Researcher: The target is the SnoaL-like protein from Microbacterium agarici, with this sequence: MEINLPSDCGNAPRTIIVGEFVAKWAQGESDAVAEWLADEARWSIVGEGTHLGPRGSREAIPRITAERLDVLSIVAHGRFASCDGYLEAGTTRIAFSHVFRFAGASKSAKVAELRTYLVQTS

The starting nanobody is: EVQLVESGGGLVQAGGSLRLSCAASGSTFNIRAMGWYRQAPGKQRVVVASIFSDGTTMYSNSVKGRFTISRDNAKNTVYLQMNSLKPEDTAVYYCWLLNRENDMYWGQGTQVTVSS

The two are predicted to dock like this:
């Protein structure tokens, strides 16, 4: 998988962590993604459903096997972060957005709430 | 604690190549990721490339296809091979390390200057 980051996404540890998270999510690495989820985490795939706890990652990984991940933005502030971009596989392109709420402001805090928007654009 | 020492910077003509190295010493067990940021004069520090403990690499769009990040785990050293250099690559290049406790460490930086 080719993975591209925006150059201007900042240099905080949380920005790097979100980059890793979205890359593992795009790769379908549900166990790696689960390591970041709090025990009581809520992961909503908007328009599809809500998944609870670290095992929710098994249901939230993409249904396509992407060849390319382009991350367009990563923003972090306090306990919140967001990122958006595209997954591509063959002629299929899926736009995504993730909105993260961490359990606290510390750099070691796990994800407490996550909303994911997916839009197939081709 | 962790100390990071960059080397390999210098002056090069446009179209040329440089190889940066960053050696980590100290408490270097449990590394999550290492990578490079750069800061051009008068600008903020921006992403160049990163490499994670599982070998996953990520690049900024501005360097993709020209730069390659790699790591020698035995030496706790990360490398940045910079090819097809352009004047806009002129910056101080900072090595960073993120451990699994999410502590972040920075090197002192190494200057890269690309003349037209």
């Amino acid at each position: 998988m080719e993975i591209n980051l925006p150059s201007d996404c900042g240099n905080a540890p949380r920005t790097i962590i979100v980059g890793e998270f979205v890359a593992k999510w795009a790769q379908g690495e549900s166990d790696a993604v689960a390591e970041w989820l709090a025990d009581e985490a809520r992961w909503s795939i908007v328009g599809e459903g809500t998944h609870l706890g670290p095992r929710g990652s098994r249901e939230a990984i993409p249904r396509i096997t992407a060849e390319r991940l382009d991350v367009l933005s990563i923003v972090a502030h306090g306990r919140f972060a967001s990122c958006d971009g595209y997954l591509e596989a063959g002629t299929t392109r899926i736009a995504f957005s993730h909105v993260f709420r961490f359990a606290g402001a510390s750099k070691s805090a796990k994800v407490a709430e996550l909303r994911t928007y997916l839009v197939q654009t081709s | 604690e962790v100390q990071l020492v960059e080397s390999g910077g210098g002056l090069v003509q446009a179209g040329g190549s440089l190889r940066l190295s960053c050696a980590a010493s100290g408490s270097t067990f449990n590394i999550r990721a290492m990578g490079w940021y750069r800061q051009a004069p008068g600008k903020q520090r921006v992403v160049v490339a990163s490499i994670f403990s599982d070998g996953t690499t990520m690049y900024s769009n501005s360097v993709k296809g020209r730069f390659t990040i790699s790591r020698d785990n035995a030496k706790n050293t990360v490398y940045l091979q910079m090819n097809s250099l352009k004047p806009e690559d002129t910056a101080v290049y900072y090595c960073w390390l993120l451990n699994r406790e999410n502590d972040m460490y920075w090197g002192q930086g190494t200057q890269v200057t690309v003349s037209s």

Modeller: All structures here are predicted, and each effect reflects a computed score for the interface, not a measurement.

Researcher: Numbering the nanobody sequentially, what do L98->F and N102->F in CDR3 do?

Modeller: Predicted affinity increases, and both are carried forward. L98 touches only target I16, whereas F98 also reaches P13 and I17. F102 keeps contact with target I17 and K107 and adds W36 and S108. The rings probably cover this largely nonpolar patch more fully, though their contributions cannot be separated.

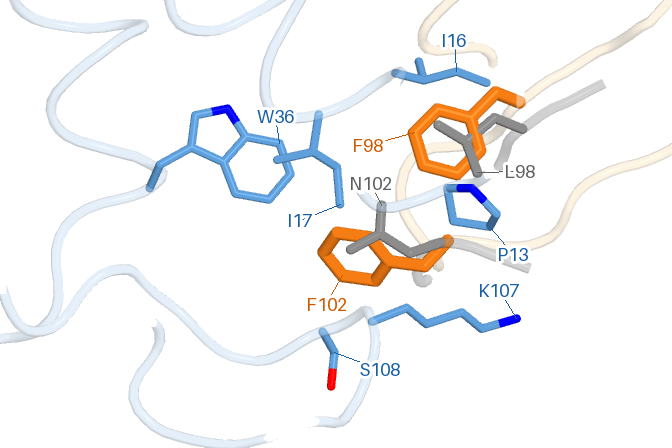
L98->F and N102->F beside target P13, I16, I17, W36, K107 and S108, with old side chains gray, new ones orange and target residues blue. Only one of the repeated predictions is pictured each time, with dashes for its possible hydrogen bonds; the text follows the consensus of the predictions, so the two can differ.

Researcher: What about M58->V in CDR2 together with F98->Y?

Modeller: This scores far below the running best. Valine keeps methionine's contacts with target I3 and L5 but no longer reaches A23. Y98 gives up target P13 and gains a hydrogen bond to E20. Either the shorter side chain or a hydroxyl beside a nonpolar patch could be costly.

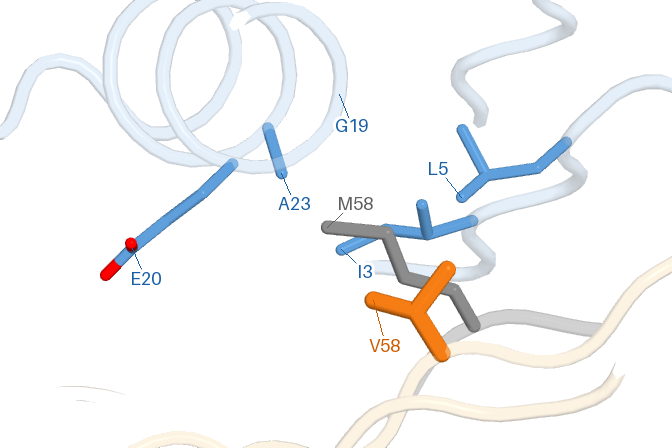
M58->V with target I3, L5, G19, E20 and A23.

Researcher: And T56->A with Y59->F, both in CDR2?

Modeller: Predicted affinity is much lower, and the binder cannot be placed reliably. Alanine cannot make T56's hydrogen bond to target Q27. Y59 pairs with target I3 and L5 through its backbone, which phenylalanine could also do. That casts suspicion on T56->A, but both substitutions remove a hydroxyl and neither is isolated.

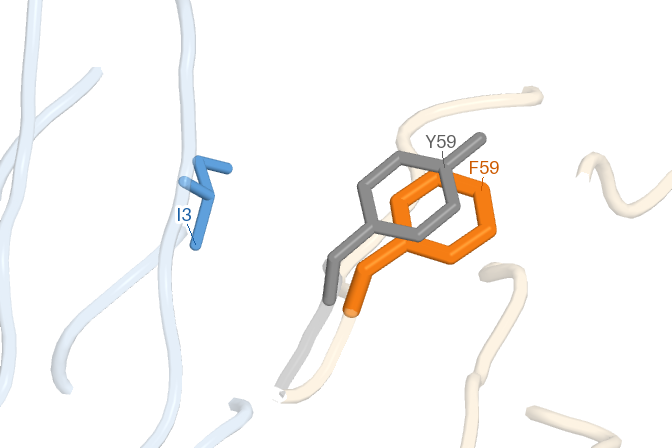
Y59->F with target I3.

Researcher: How do D54->E and M58->H fare in the same loop?

Modeller: They are predicted to impair binding severely, leaving the arrangement of the complex uncertain. D54 forms a salt bridge with target K24, and glutamate keeps the charge but extends it farther. Histidine puts a rigid, polar ring where methionine lies against target I3, L5 and A23. Either could spoil the fit.

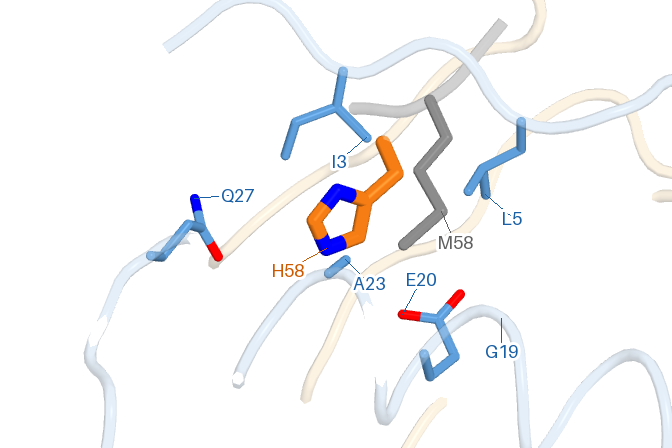
M58->H with target I3, L5, G19, E20, A23 and Q27.

Researcher: What does R32->K in CDR1 do alone?

Modeller: Predicted affinity decreases sharply. Arginine forms salt bridges with target E20 and E35 and rests against W36, while lysine keeps only the bridge to E35. Backbone hydrogen bonds from binder Y59 to target I3 and from binder F102 to target K107 also disappear. Positive charge alone is not enough, so arginine's reach and broad guanidinium group probably matter.

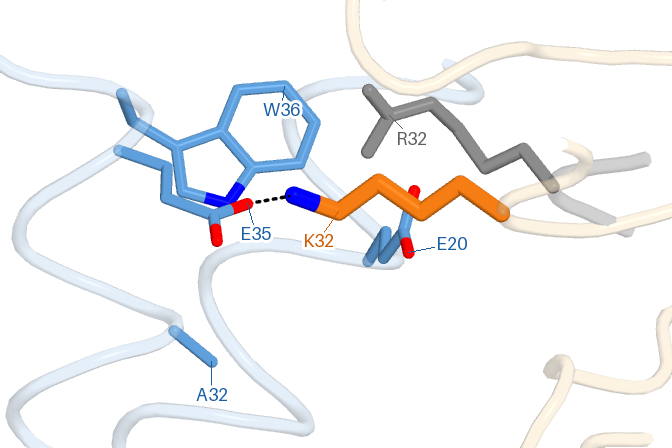
R32->K with target E20, A32, E35 and W36.

Researcher: Suppose D54->E is paired with D103->G in CDR3?

Modeller: That variant is far inferior by the score and yields no trustworthy complex. D103 only grazes target K107, so little direct contact is at stake there, although glycine could loosen the loop. The longer acid at 54 may again disturb the salt bridge to target K24.

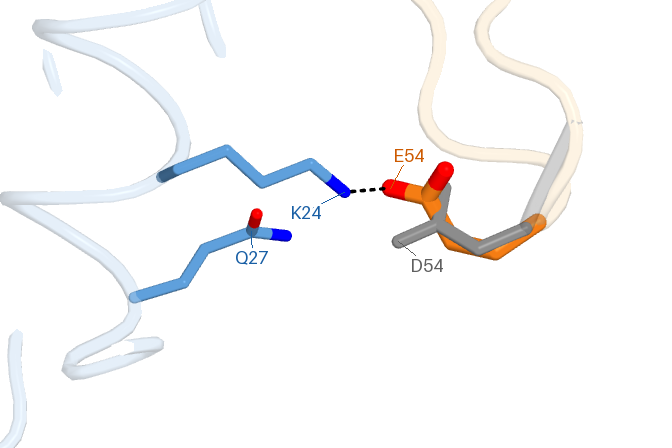
D54->E with target K24 and Q27.

Researcher: What happens with Y59->W and F102->Y?

Modeller: The pair scores below the running best. W59 keeps the backbone pairing with target I3 and L5, and Y102 keeps phenylalanine's contacts with target I17, W36, K107 and S108. In the binder framework, V46 and V47 shift from target D8, C9 and N11 toward S7. Contacts at the substituted positions do not explain the decline.

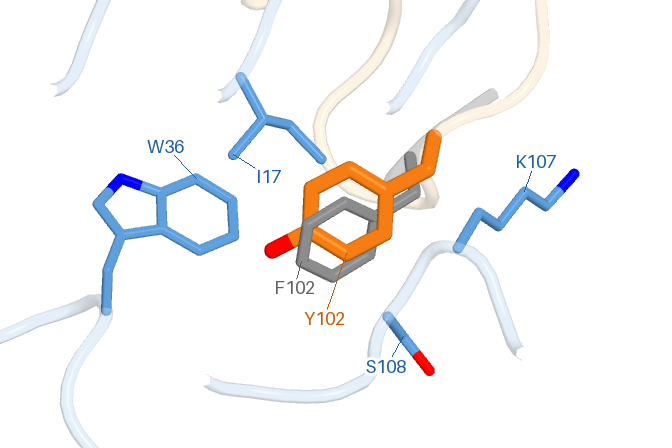
F102->Y with target I17, W36, K107 and S108.

Researcher: And F52->D in CDR2 with F102->W?

Modeller: Predicted affinity is lower. F52 lies against target E20. Aspartate gains a salt bridge to target K24 but brings negative charge close to E20, which loses its bridge to binder R32. W102 touches the same residues as phenylalanine, without the backbone hydrogen bond to target K107. Charge repulsion is a plausible cause, though tryptophan may contribute.

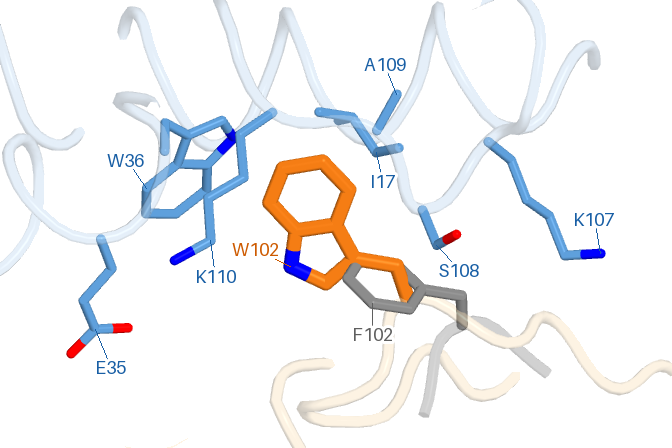
F102->W with target I17, E35, W36, K107, S108 and neighbouring residues.

Researcher: What comes of T57->K in CDR2 and D103->T?

Modeller: They are predicted to improve binding, and both join the running best. Residue 57 only brushes target I3, before and after. T103 has no consistent target contact, whereas aspartate was marginally in touch with K107. These contacts do not account for the gain.

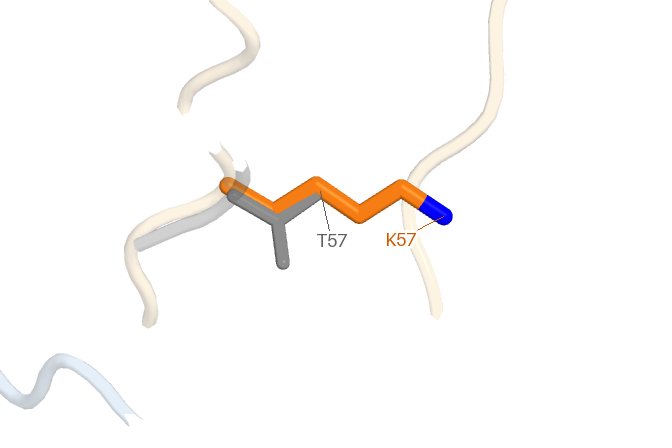
T57->K, with no target residue near enough to be drawn.

Researcher: How about R32->F with D54->N?

Modeller: Predicted affinity decreases steeply, with no dependable binding geometry. These substitutions remove the charges behind the salt bridges from binder R32 to target E20 and from binder D54 to target K24. Phenylalanine might still meet target W36, as arginine does, but cannot form an ion pair. Either loss could be responsible.

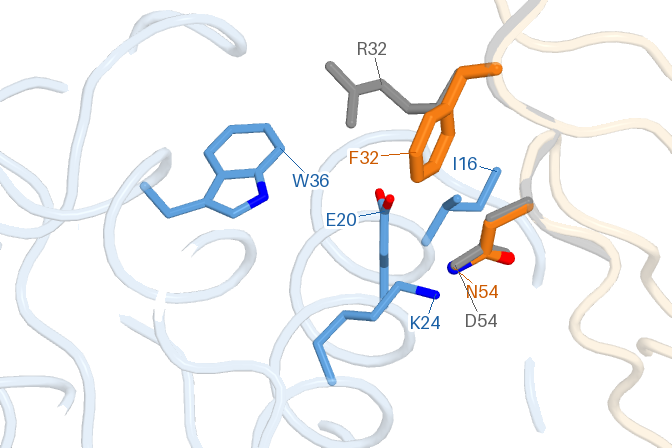
R32->F and D54->N laid onto the earlier design's pose, with target I16, E20, K24 and W36.

Researcher: And D54->N with F102->W?

Modeller: This scores far below the running best, and the binder's position is again unresolved. Asparagine neutralizes the partner of target K24, while tryptophan enlarges the ring beside target I17 and W36. The earlier variant with W102 still had a defined interface, which points toward D54->N, although the accompanying substitutions differ.

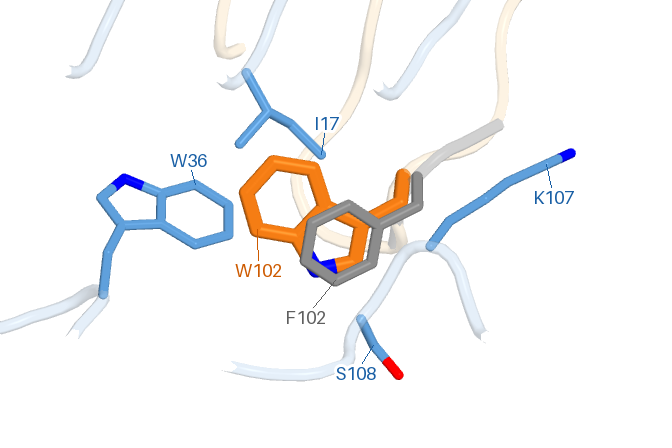
F102->W laid onto the earlier design's pose, with target I17, W36, K107 and S108.

Researcher: What does M104->Q in CDR3 do by itself?

Modeller: Predicted affinity is higher, so Q104 is kept. Methionine rests against target P13 and I16. Glutamine instead hydrogen-bonds to both the backbone and side chain of target N11. Framework Q44 also gains a hydrogen bond to the backbone of target D8, while binder V47 moves from target G10 and N11 toward L5. The amide seems to suit this polar loop well enough to outweigh the lost nonpolar contacts.

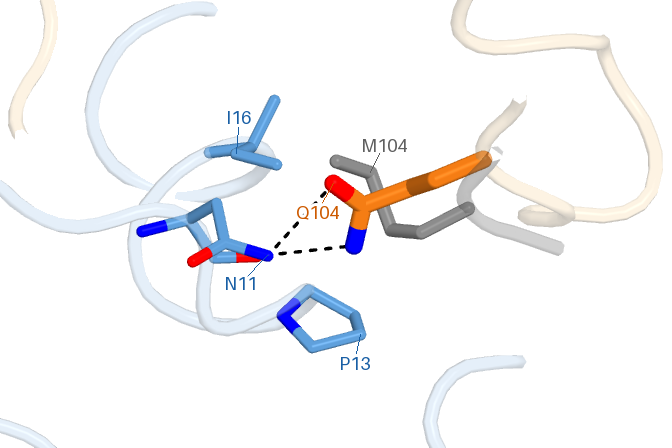
M104->Q with target N11, P13 and I16.

Researcher: What about F52->Y and F102->Q?

Modeller: Predicted affinity is essentially unchanged, and the running best stays. Y52 lies against target E20 just as phenylalanine does. Q102 loses target W36 and S108 but keeps I17 and K107, adding a hydrogen bond to the K107 backbone. Polar bonding may offset the lost surface, so a ring at 102 does not appear essential.

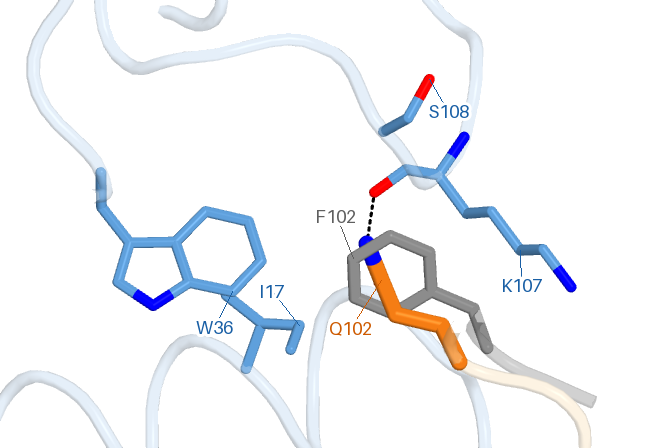
F102->Q with target I17, W36, K107 and S108.

Researcher: And M58->F with Q104->V?

Modeller: The variant is far inferior by the score, with no credible placement on the target. Valine cannot reproduce glutamine's hydrogen bonds to target N11. Phenylalanine is bulkier and stiffer than the methionine fitted against target I3, L5, G19 and A23. Both are plausible liabilities.

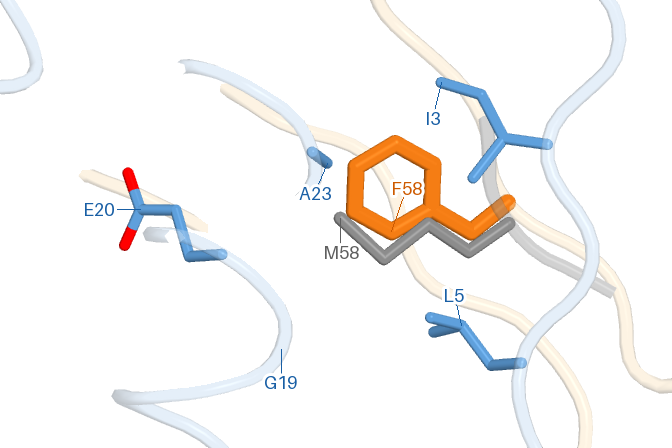
M58->F with target I3, L5, G19, E20 and A23.

Researcher: How does F98->I fare alone?

Modeller: It scores about level with the running best, which keeps F98. In this design, both side chains touch only target I16. Small changes occur elsewhere, with binder Y37 gaining target G10 and binder Q44 losing its bond to target D8. A sizeable nonpolar side chain seems sufficient here, aromatic or not.

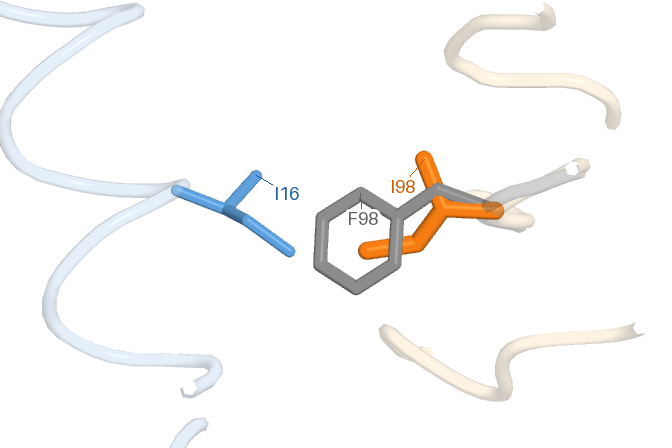
F98->I with target I16.

Researcher: What about F98->G and E101->I in CDR3?

Modeller: They are predicted to impair binding greatly, and no convincing complex emerges. Glycine removes the side chain covering target I16 and may make the loop more flexible. E101 has only a glancing contact with target K107, so F98->G is the likelier cause, though it is not isolated.

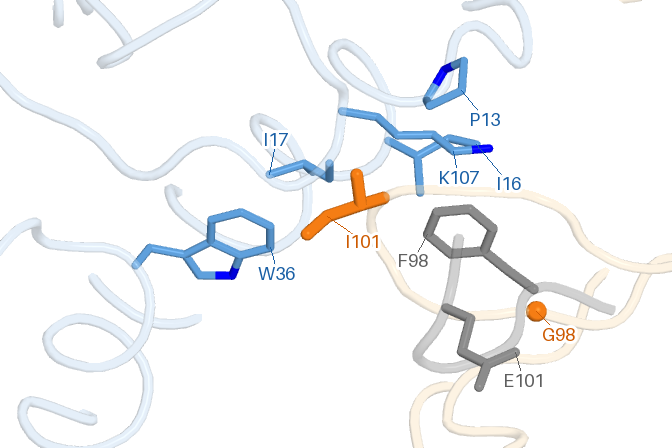
F98->G and E101->I laid onto the earlier design's pose, with target P13, I16, I17, W36 and K107.

Researcher: Which design is best overall?

Modeller: The one carrying T57->K, L98->F, N102->F, D103->T and M104->Q. It scores far above the start, and its interface is predicted with confidence. Its sequence is: EVQLVESGGGLVQAGGSLRLSCAASGSTFNIRAMGWYRQAPGKQRVVVASIFSDGTKMYSNSVKGRFTISRDNAKNTVYLQMNSLKPEDTAVYYCWLFNREFTQYWGQGTQVTVSS

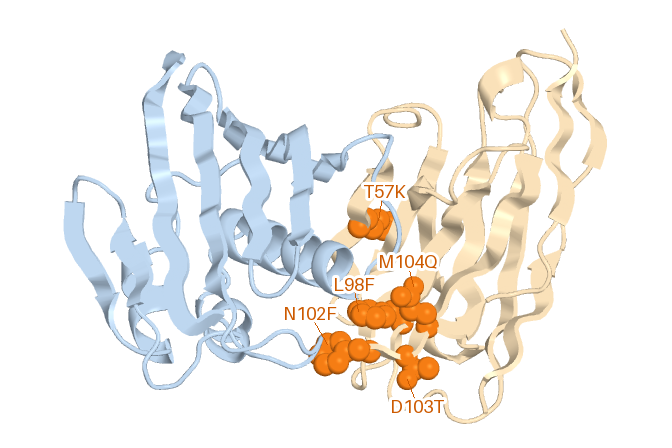
The whole final complex, with the target pale blue, the binder pale orange and side chains that differ from the start as orange spheres.

Researcher: What does this target want from a binder?

Modeller: The predictions favor complementary charges against its helix, with binder R32 facing target E20 and binder D54 facing target K24, supported by hydrogen bonds from binder T56 to K24 and Q27. Near the target's N-terminus, they favor a flexible, nonpolar M58 against I3, L5, G19 and A23, alongside backbone pairing through binder V47, Y59 and N61.

In CDR3, they favor nonpolar cover for target I16 from W96 and either phenylalanine or isoleucine at 98, plus glutamine at 104 to bond with target N11. Phenylalanine at 102 suits the patch around target I17, W36 and K107, and glutamine is tolerated there alongside Y52.

The clearest thing to avoid is lysine in place of R32. The predictions also disfavor replacing D54 or M58, an acid at 52 beside target E20, tyrosine or glycine at 98, and larger rings at 102, although that evidence comes from paired substitutions.